The target is a bacterial polymerase beta nucleotidyltransferase domain-containing protein.

Target sequence: MQNINLLPFSDDVVKKLDNLVSVIRSSVTDCCKIVLFGSYARAEYKASSDFDILVLTETVVPREIRGELYSFFEENNSDLVFYTTEAFNDSQALLVRRIKKEGVLLWKG

Starting minibinder sequence: NIQEVKNQIKETKQLIEMVKPEEEDFIKQLISQTKEAKEKTKAGEYSEEEKKYAAQKIKDTKRQIIALKKELKRYIKDLEELQEELAELEQ

The predicted pose of the binder on its target:
């Protein structure tokens, strides 16, 4: 998984991603990692592309917190996926395989 | 291989079954919020501040539903691709 500092994103994209990371961290106290995936992580994005963000936590994020984050991220052209670290590490789902292959680490605890 | 694809299908179905009830719960929440806002408006029980707050809560709930629908759409697409792959492998 690559570090975001190694990617050639514009300052505007980096600022937007930093803002999203800050909001997640302020809302999710046991956050372990925040990972960018999808078109931005693959460098295949357009101006209309959404950010795809994975939040890895130690315990399941409560529904109310997830709902608030979903609302914020929809306003900011961003999609969220939540996994516990254990569930993510053990999963064989296509989505998880894609993230493990292409994911870019935005933050870790 | 066939077993790997079968395992991926099983897990993808589990993800869909985890998200569906959450979407349904937010839809119920939206119906309740909308009904309450309509009733209080009719009764004249809202200040301007309360109206703005209620509208924001409804907007937030709608956006939560949209996000969950996007997640479901992604998993359903993955499931369809895996099912096609399995069918080809079992020929």
């Amino acid at each position: 998984m690559q570090n975001i500092n190694l990617l050639p994103f514009s300052d505007d994209v980096v600022k937007k991603l930093d803002n999203l990371v800050s909001v997640i961290r302020s809302s999710v106290t046991d956050c372990c990692k925040i990972v960018l995936f999808g078109s931005y992580a693959r460098a295949e994005y357009k101006a209309s592309s959404d950010f795809d963000i994975l939040v890895l936590t130690e315990t399941v994020v409560p529904r109310e917190i997830r709902g608030e984050l979903y609302s914020f991220f929809e306003e900011n052209n961003s999609d969220l996926v939540f996994y516990t670290t254990e569930a993510f590490n053990d999963s064989q789902a296509l989505l998880v395989r894609r993230i493990k292959k292409e994911g870019v680490l935005l933050w870790k605890g | 291989n066939i077993q790997e694809v079968k395992n991926q299908i099983k897990e993808t179905k589990q993800l869909i079954e985890m998200v569906k009830p959450e979407e349904e719960d937010f839809i119920k929440q939206l119906i309740s919020q909308t009904k309450e806002a309509k009733e209080k408006t009719k009764a004249g029980e809202y200040s301007e501040e309360e109206k703005k707050y209620a509208a924001q809560k409804i907007k937030d709930t709608k956006r939560q539903i949209i996000a969950l629908k996007k997640e479901l759409k992604r998993y359903i697409k993955d499931l369809e691709e895996l099912q096609e792959e399995l069918a080809e492998l079992e020929q």

All structures and binding effects described here are computed, and none has been measured.

## Trial 1: Ala67

The binder's Ala67 rests against the target's Tyr70. Does glycine in place of Ala67 impair binding?

Yes, predicted binding is impaired, so the starting sequence remains the working design, the one each change is built on and compared with. The variant has no reliable bound structure. Glycine probably gives up a small nonpolar contact and may loosen the helix.

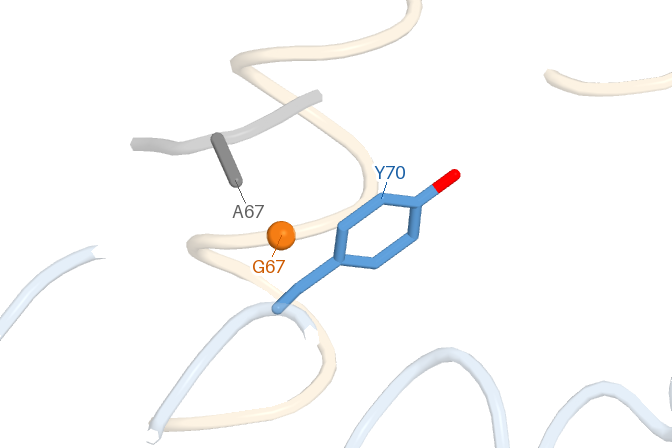
Glycine (orange) in place of Ala67 (gray), with target Tyr70 (blue). The close-ups each come from a single predicted structure, whose polar contacts are dashed; the text counts only contacts that most of the models share.

## Trial 2: Asp60 and Gln64

In the binder's second helix, Asp60 hydrogen-bonds to target Ser71, and Gln64 to the backbone of target Gly67. With glutamate in place of Asp60 and methionine in place of Gln64, how well does the design bind?

Less well than before, by prediction, and both changes are dropped. The new contacts are uncertain, and either change could be responsible.

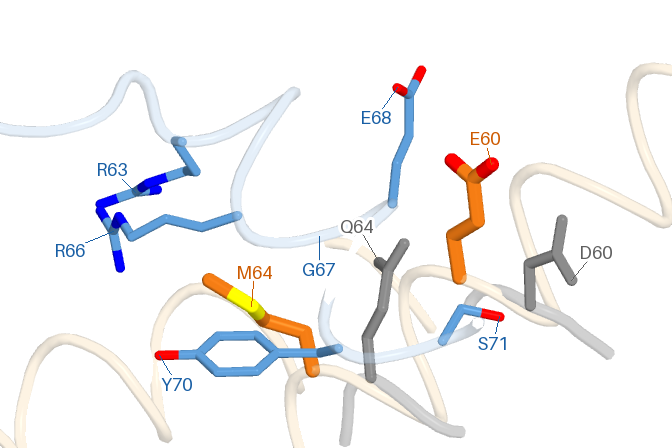
Glutamate in place of Asp60 and methionine in place of Gln64, with target Gly67, Tyr70 and Ser71.

## Trial 3: Glu11

Glu11, in the binder's first helix, hydrogen-bonds to a target loop at Ser91 and the backbone of Gln92 and Ala93. Which way does binding move with leucine in place of Glu11?

Downward: modelled binding deteriorates. No dependable structure emerges, but leucine's side chain cannot make those hydrogen bonds, a likely cause.

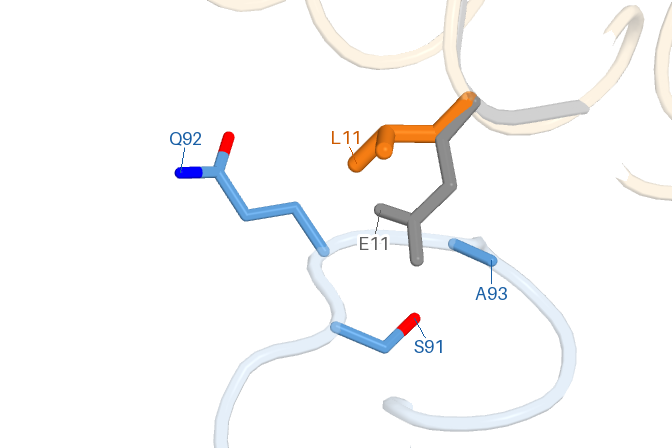
Leucine in place of Glu11, overlaid on the working design's pose, with target Ser91, Gln92 and Ala93.

## Trial 4: Asp78

The binder's Asp78 touches target Leu94 and forms a salt bridge with target Arg98. Is it true that lysine in place of Asp78 would cost some binding?

True, a loss is predicted. Where the lysine sits is unclear, but its positive charge would plausibly turn attraction to Arg98 into repulsion.

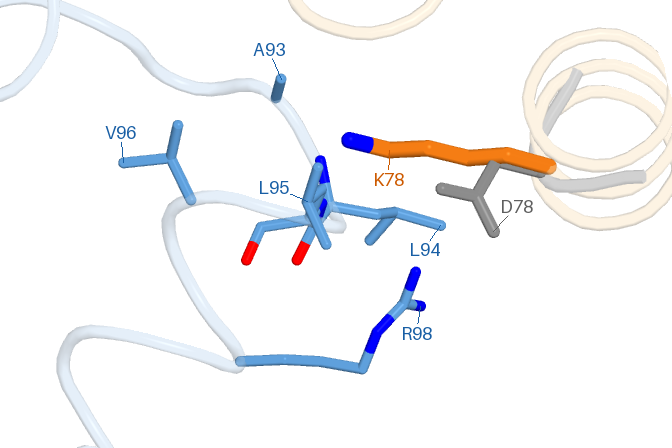
Lysine in place of Asp78, overlaid on the working design's pose, with target Leu94 and Arg98.

## Trial 5: Asp78

Is it true that glutamate in place of Asp78, the binder's partner for target Leu94 and Arg98, would favor binding relative to the working design?

False; it is expected to disfavor binding. The charge is unchanged, so the extra length may suit this spot poorly, though there is no trustworthy structure to confirm it.

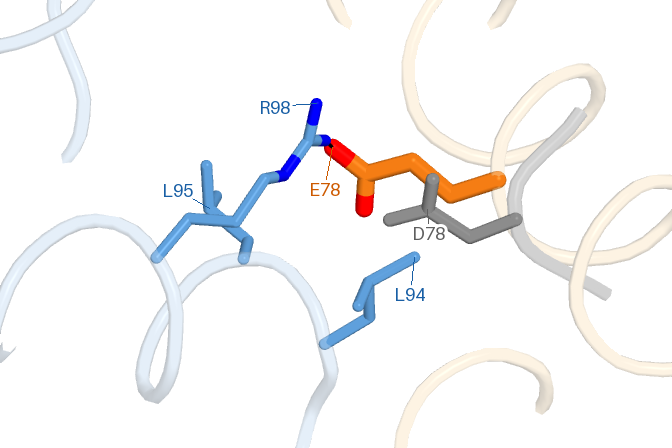
Glutamate in place of Asp78, with target Leu94, Leu95 and Arg98.

## Trial 6: Glu22

Glu22, in the binder's first helix, forms a salt bridge with target Arg66. Which binds more tightly, the working design or a variant with tyrosine in place of Glu22?

The working design is predicted to. The tyrosine cannot be placed with confidence, and the loss of the charge pair is a likely explanation.

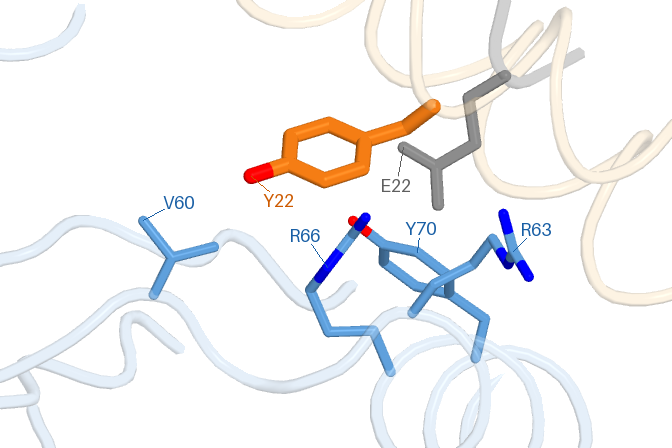
Tyrosine in place of Glu22, with target Arg63, Arg66 and Tyr70.

## Trial 7: Glu22

Does tryptophan in place of Glu22, the binder residue paired with target Arg66, impair binding?

Yes, computed binding is impaired, and the new contacts are unresolved. Aromatic rings can stack against arginine, but here a ring seems a poor substitute for a negative charge.

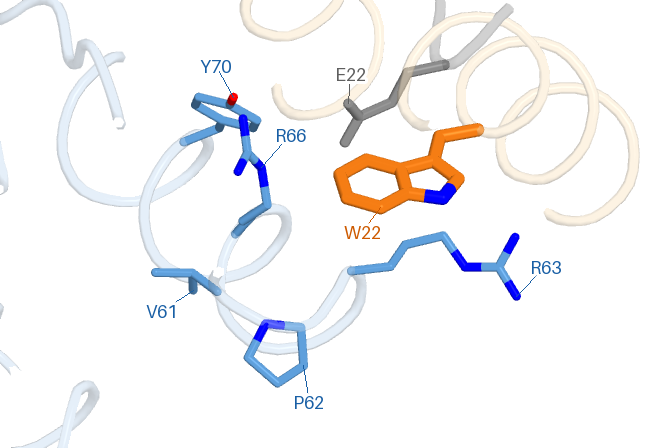
Tryptophan in place of Glu22, with target Arg63, Arg66 and Tyr70.

## Trial 8: Gln64

The binder's Gln64 lies against target Gly67 and hydrogen-bonds to its backbone. With leucine in place of Gln64, how well does the design bind?

Probably less well than before, the prediction says. The bound arrangement is uncertain, but leucine may surrender the hydrogen bond without adding enough packing in return.

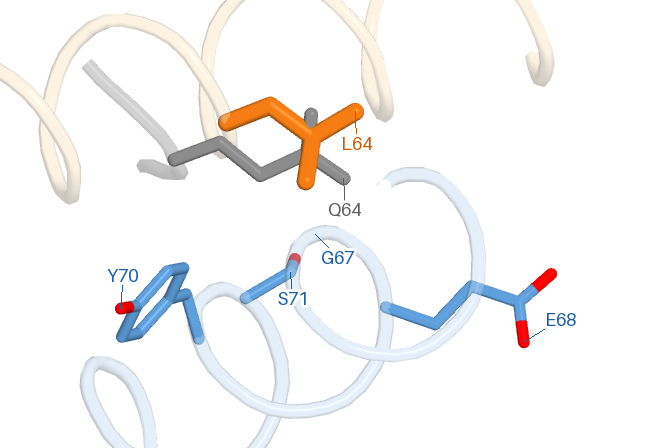
Leucine in place of Gln64, with target Gly67, Glu68, Tyr70 and Ser71.

## Trial 9: Glu22 and Asp25

The binder's Glu22 and Asp25 form salt bridges with target Arg66 and Arg63, respectively. Which way does binding move with leucine in place of Glu22 and phenylalanine in place of Asp25?

Downward: predicted binding deteriorates, with no reliable structure. Removing acids that face arginines is a plausible cause, though the two effects cannot be separated.

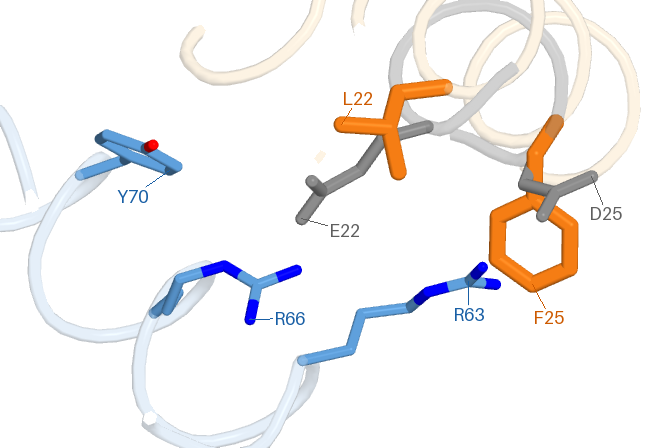
Leucine in place of Glu22 and phenylalanine in place of Asp25, overlaid on the working design's pose, with target Arg63 and Arg66.

## Trial 10: Lys70

The binder's Lys70 forms salt bridges with target Glu74 and Asp79. Is it true that leucine in place of Lys70 would cost some binding?

True, modelled binding falls. The leucine's contacts are unknown, but an uncharged side chain presumably has little to offer this acidic patch.

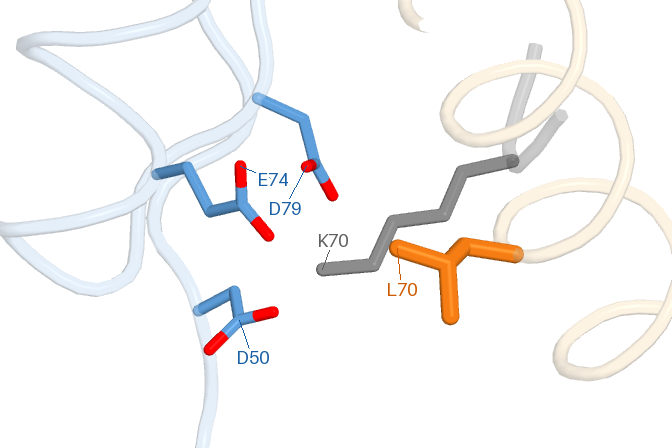
Leucine in place of Lys70, with target Asp50, Glu74 and Asp79.

## Trial 11: Glu11

The binder's Glu11 hydrogen-bonds to the target loop from Ser91 to Ala93. Is it true that isoleucine in place of Glu11 would favor binding over the working design?

False; it is predicted to disfavor binding. As with leucine, no clear structure results, and together they suggest that this loop needs a hydrogen-bonding partner.

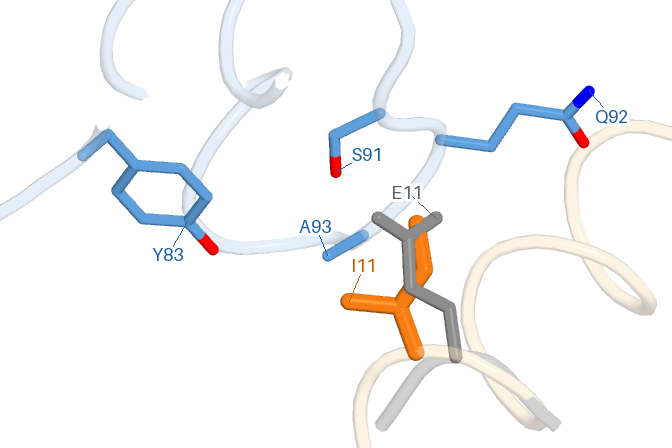
Isoleucine in place of Glu11, overlaid on the working design's pose, with target Ser91, Gln92 and Ala93.

## Trial 12: Ala67 and Arg74

The binder's Ala67 touches target Tyr70, while its Arg74 pairs with target Asp52 and Asp79 and leans on Leu95. Which binds more tightly, the working design or a variant with leucine in place of Ala67 and isoleucine in place of Arg74?

The working design does, by prediction. Crowding at Tyr70 or the lost salt bridges could explain it, but the variant's contacts are uncertain and neither change is tested alone.

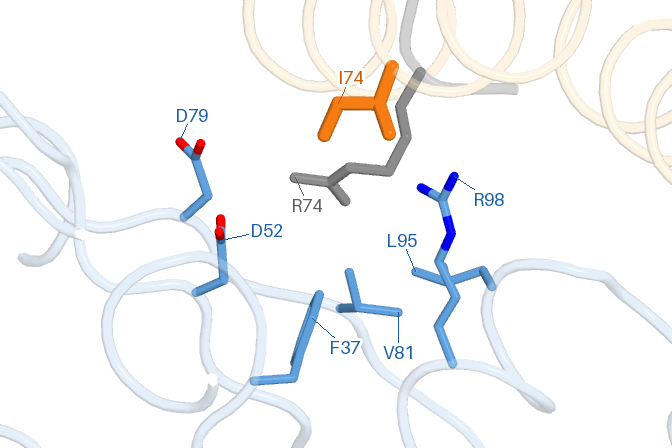
Isoleucine in place of Arg74, with target Phe37, Asp52, Asp79 and Leu95.

## Trial 13: Glu22 and Glu71

The binder's Glu22 pairs with target Arg66, and its Glu71 only grazes target Tyr70. Do methionine in place of Glu22 and valine in place of Glu71 impair binding?

Yes, they are expected to, and no firm structure emerges. Losing the acid at position 22 fits the earlier results, although valine may contribute.

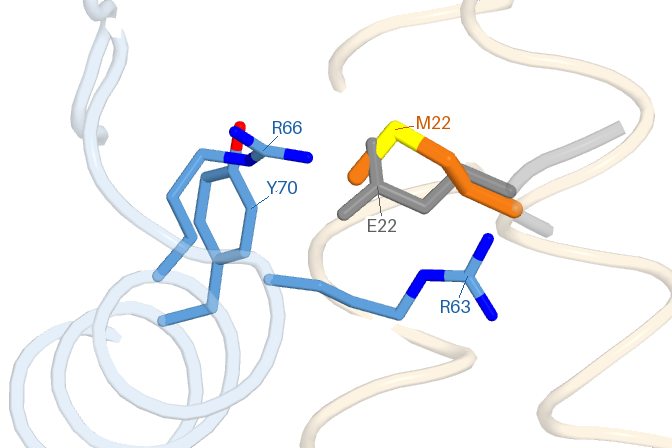
Methionine in place of Glu22, with target Arg63, Arg66 and Tyr70.

## Trial 14: Arg63

The binder's own Arg63 lies against target Ser71, Glu74 and Glu75, forming a salt bridge with the last. With serine in place of Arg63, how well does the design bind?

Probably better than before, the prediction says, and serine joins the working design. It sits against target Tyr70 and Ser71 and hydrogen-bonds to Ser71 and Glu74, while binder Asp60 gains a backbone hydrogen bond with Ser71. A small polar residue may let the helices settle closer, outweighing the lost salt bridge.

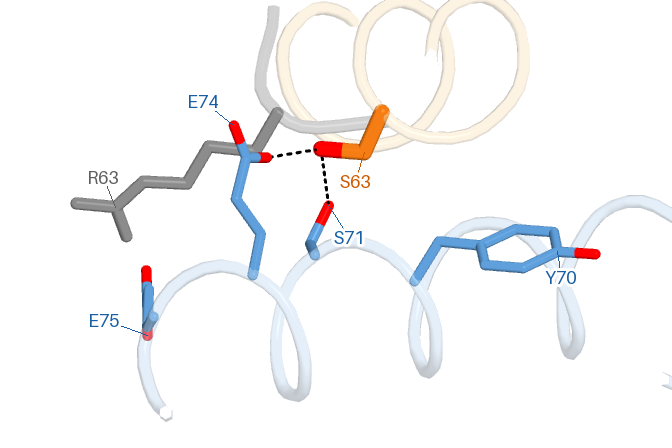
Serine in place of binder Arg63, with target Tyr70, Ser71, Glu74 and Glu75.

## Trial 15: Lys59

In the new working design, binder Lys59 touches target Glu75 and forms a salt bridge with it. Which way does binding move with tyrosine in place of Lys59?

Sharply downward in the prediction, so lysine stays. The tyrosine's position is unresolved. With the binder's Arg63 gone, Lys59 may matter as the remaining charged partner for Glu75.

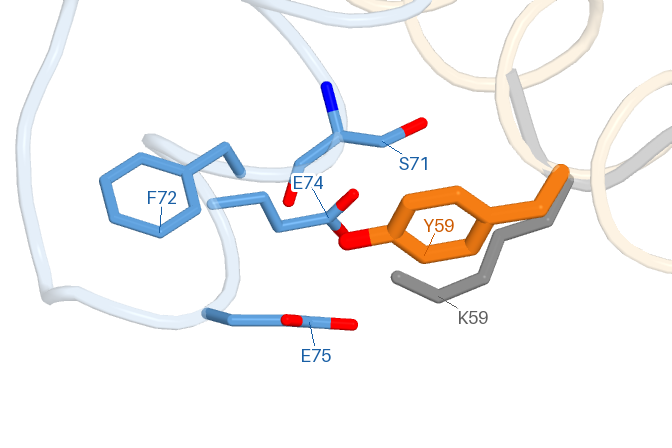
Tyrosine in place of Lys59, overlaid on the working design's pose, with target Ser71, Glu74 and Glu75.

## Trial 16: Gln56 and Lys70

The binder's Gln56 just brushes target Ser71, and its Lys70 pairs with target Asp79. Is it true that methionine in place of Gln56 and glutamate in place of Lys70 would cost some binding?

True, and the predicted loss is large. Repulsion between the new glutamate and Asp79 is plausible, but there is no dependable structure, and methionine's share is unknown.

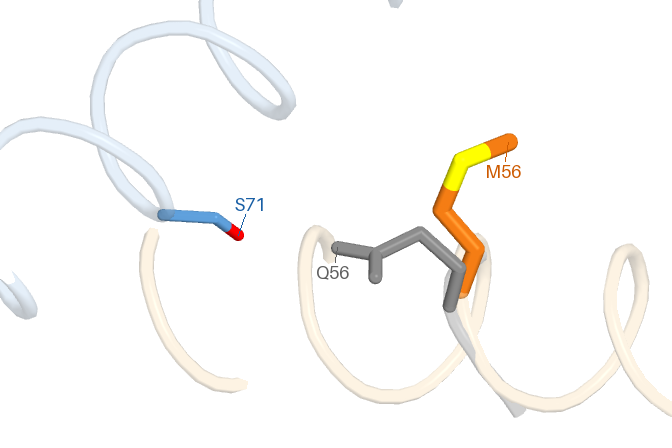
Methionine in place of Gln56, overlaid on the working design's pose, with target Ser71.

## Trial 17: Gln64

The binder's Gln64 now rests on target Tyr70. Is it true that tyrosine in place of Gln64 would favor binding relative to the working design?

True, the predicted gain is large, and the change is kept. Tyrosine spreads over target Arg63, Arg66, Gly67 and Tyr70 and hydrogen-bonds to Arg66. Binder Glu22 also gains packing and a salt bridge with target Arg63.

A flat ring with a polar tip probably fills the space above Gly67, which has no side chain. Leucine and methionine lack those features, although both were tried before Ser63 was present, and methionine only alongside another change.

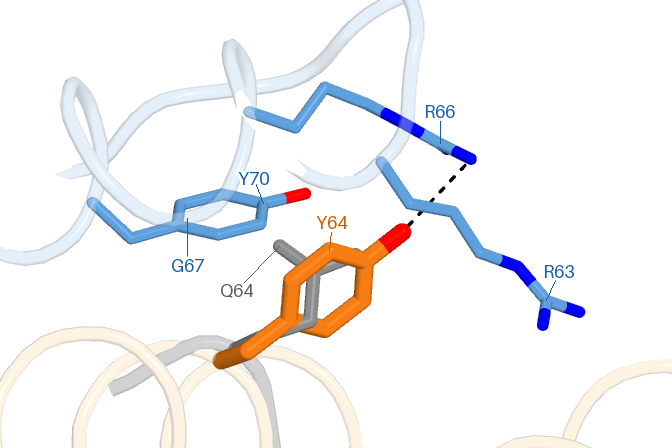
Tyrosine in place of Gln64, with target Arg63, Arg66, Gly67 and Tyr70.

## Trial 18: Glu22

The binder's Glu22 now touches target Arg63 and forms salt bridges with both it and Arg66. Which binds more tightly, the working design or a variant with aspartate in place of Glu22?

The working design is predicted to, so glutamate stays. Aspartate keeps only the salt bridge with Arg63, suggesting that reach matters here as well as charge.

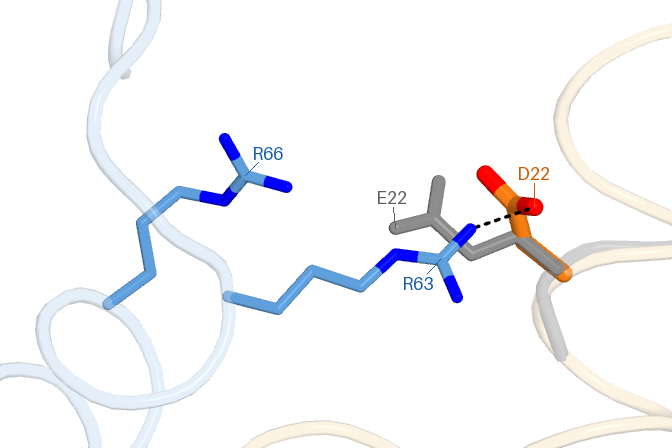
Aspartate in place of Glu22, with target Arg63 and Arg66.

## Trial 19: Ile66 and Glu71

The binder's Ile66 scarcely reaches target Glu74, and its Glu71 has no consistent target partner. Do lysine in place of Ile66 and leucine in place of Glu71 impair binding?

No, they improve predicted binding, and both are kept. Lys66 forms a salt bridge with target Glu74, while Leu71 grazes target Leu95. Binder Lys70 gains packing against target Asp79, and binder Arg74 gains contact with target Phe37 and a salt bridge with Asp52. Binder Glu22 loses its packing against target Arg63. The added charge pairs may explain the gain, but neither change can be credited alone.

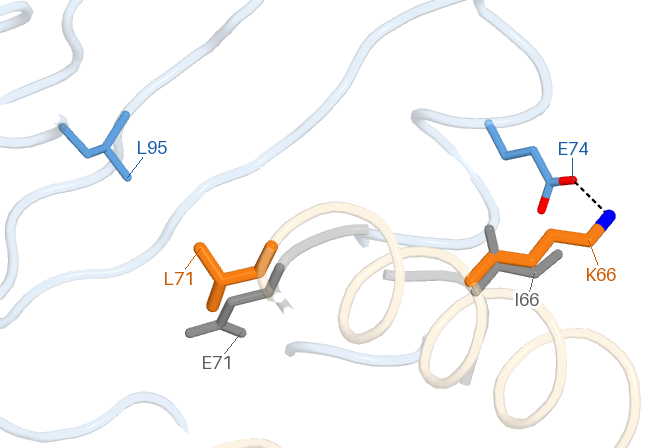
Lysine in place of Ile66 and leucine in place of Glu71, with target Glu74 and Leu95.

## Which design comes out best?

The best design carries Ser63, Tyr64, Lys66 and Leu71. It is predicted to bind far better than the start, and its interface is modelled with confidence.

Final sequence: NIQEVKNQIKETKQLIEMVKPEEEDFIKQLISQTKEAKEKTKAGEYSEEEKKYAAQKIKDTKSYIKALKKLLKRYIKDLEELQEELAELEQ

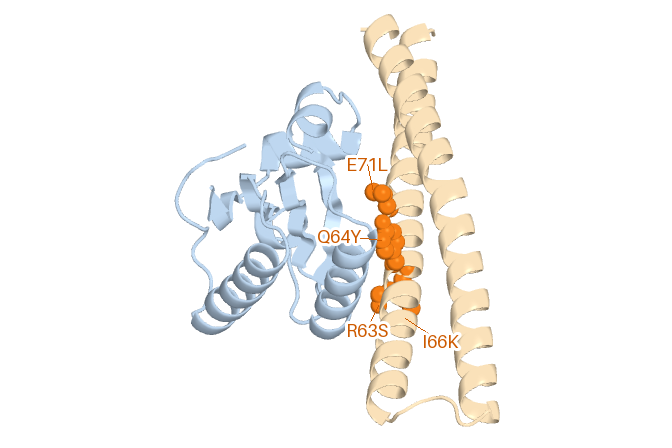
The final complex, with the target pale blue, the binder pale orange and the side chains that differ from the start as orange spheres.

## What does this target want from a binder?

Against the target helix from Arg63 to Glu75, the predictions favor a small polar residue at binder position 63, tyrosine at 64 and alanine at 67, all touching target Tyr70.

Around that center they favor matched charges. Binder Lys59, Lys66, Lys70 and Arg74 meet target Glu75, Glu74, Asp79 and Asp52, respectively, though positions 66 and 74 are never tested alone. The target's arginines are best met by acids of a particular length: glutamate at binder position 22 for Arg63, and aspartate at 78 for Arg98. Binder Glu11 supplies hydrogen bonds to the target loop from Ser91 to Ala93.

The predictions disfavor nonpolar or aromatic replacements at binder positions 11, 22, 59 and 70, glycine at 67, and reversing a paired charge. Keeping the charge while altering the length also lowers predicted binding at positions 22 and 78.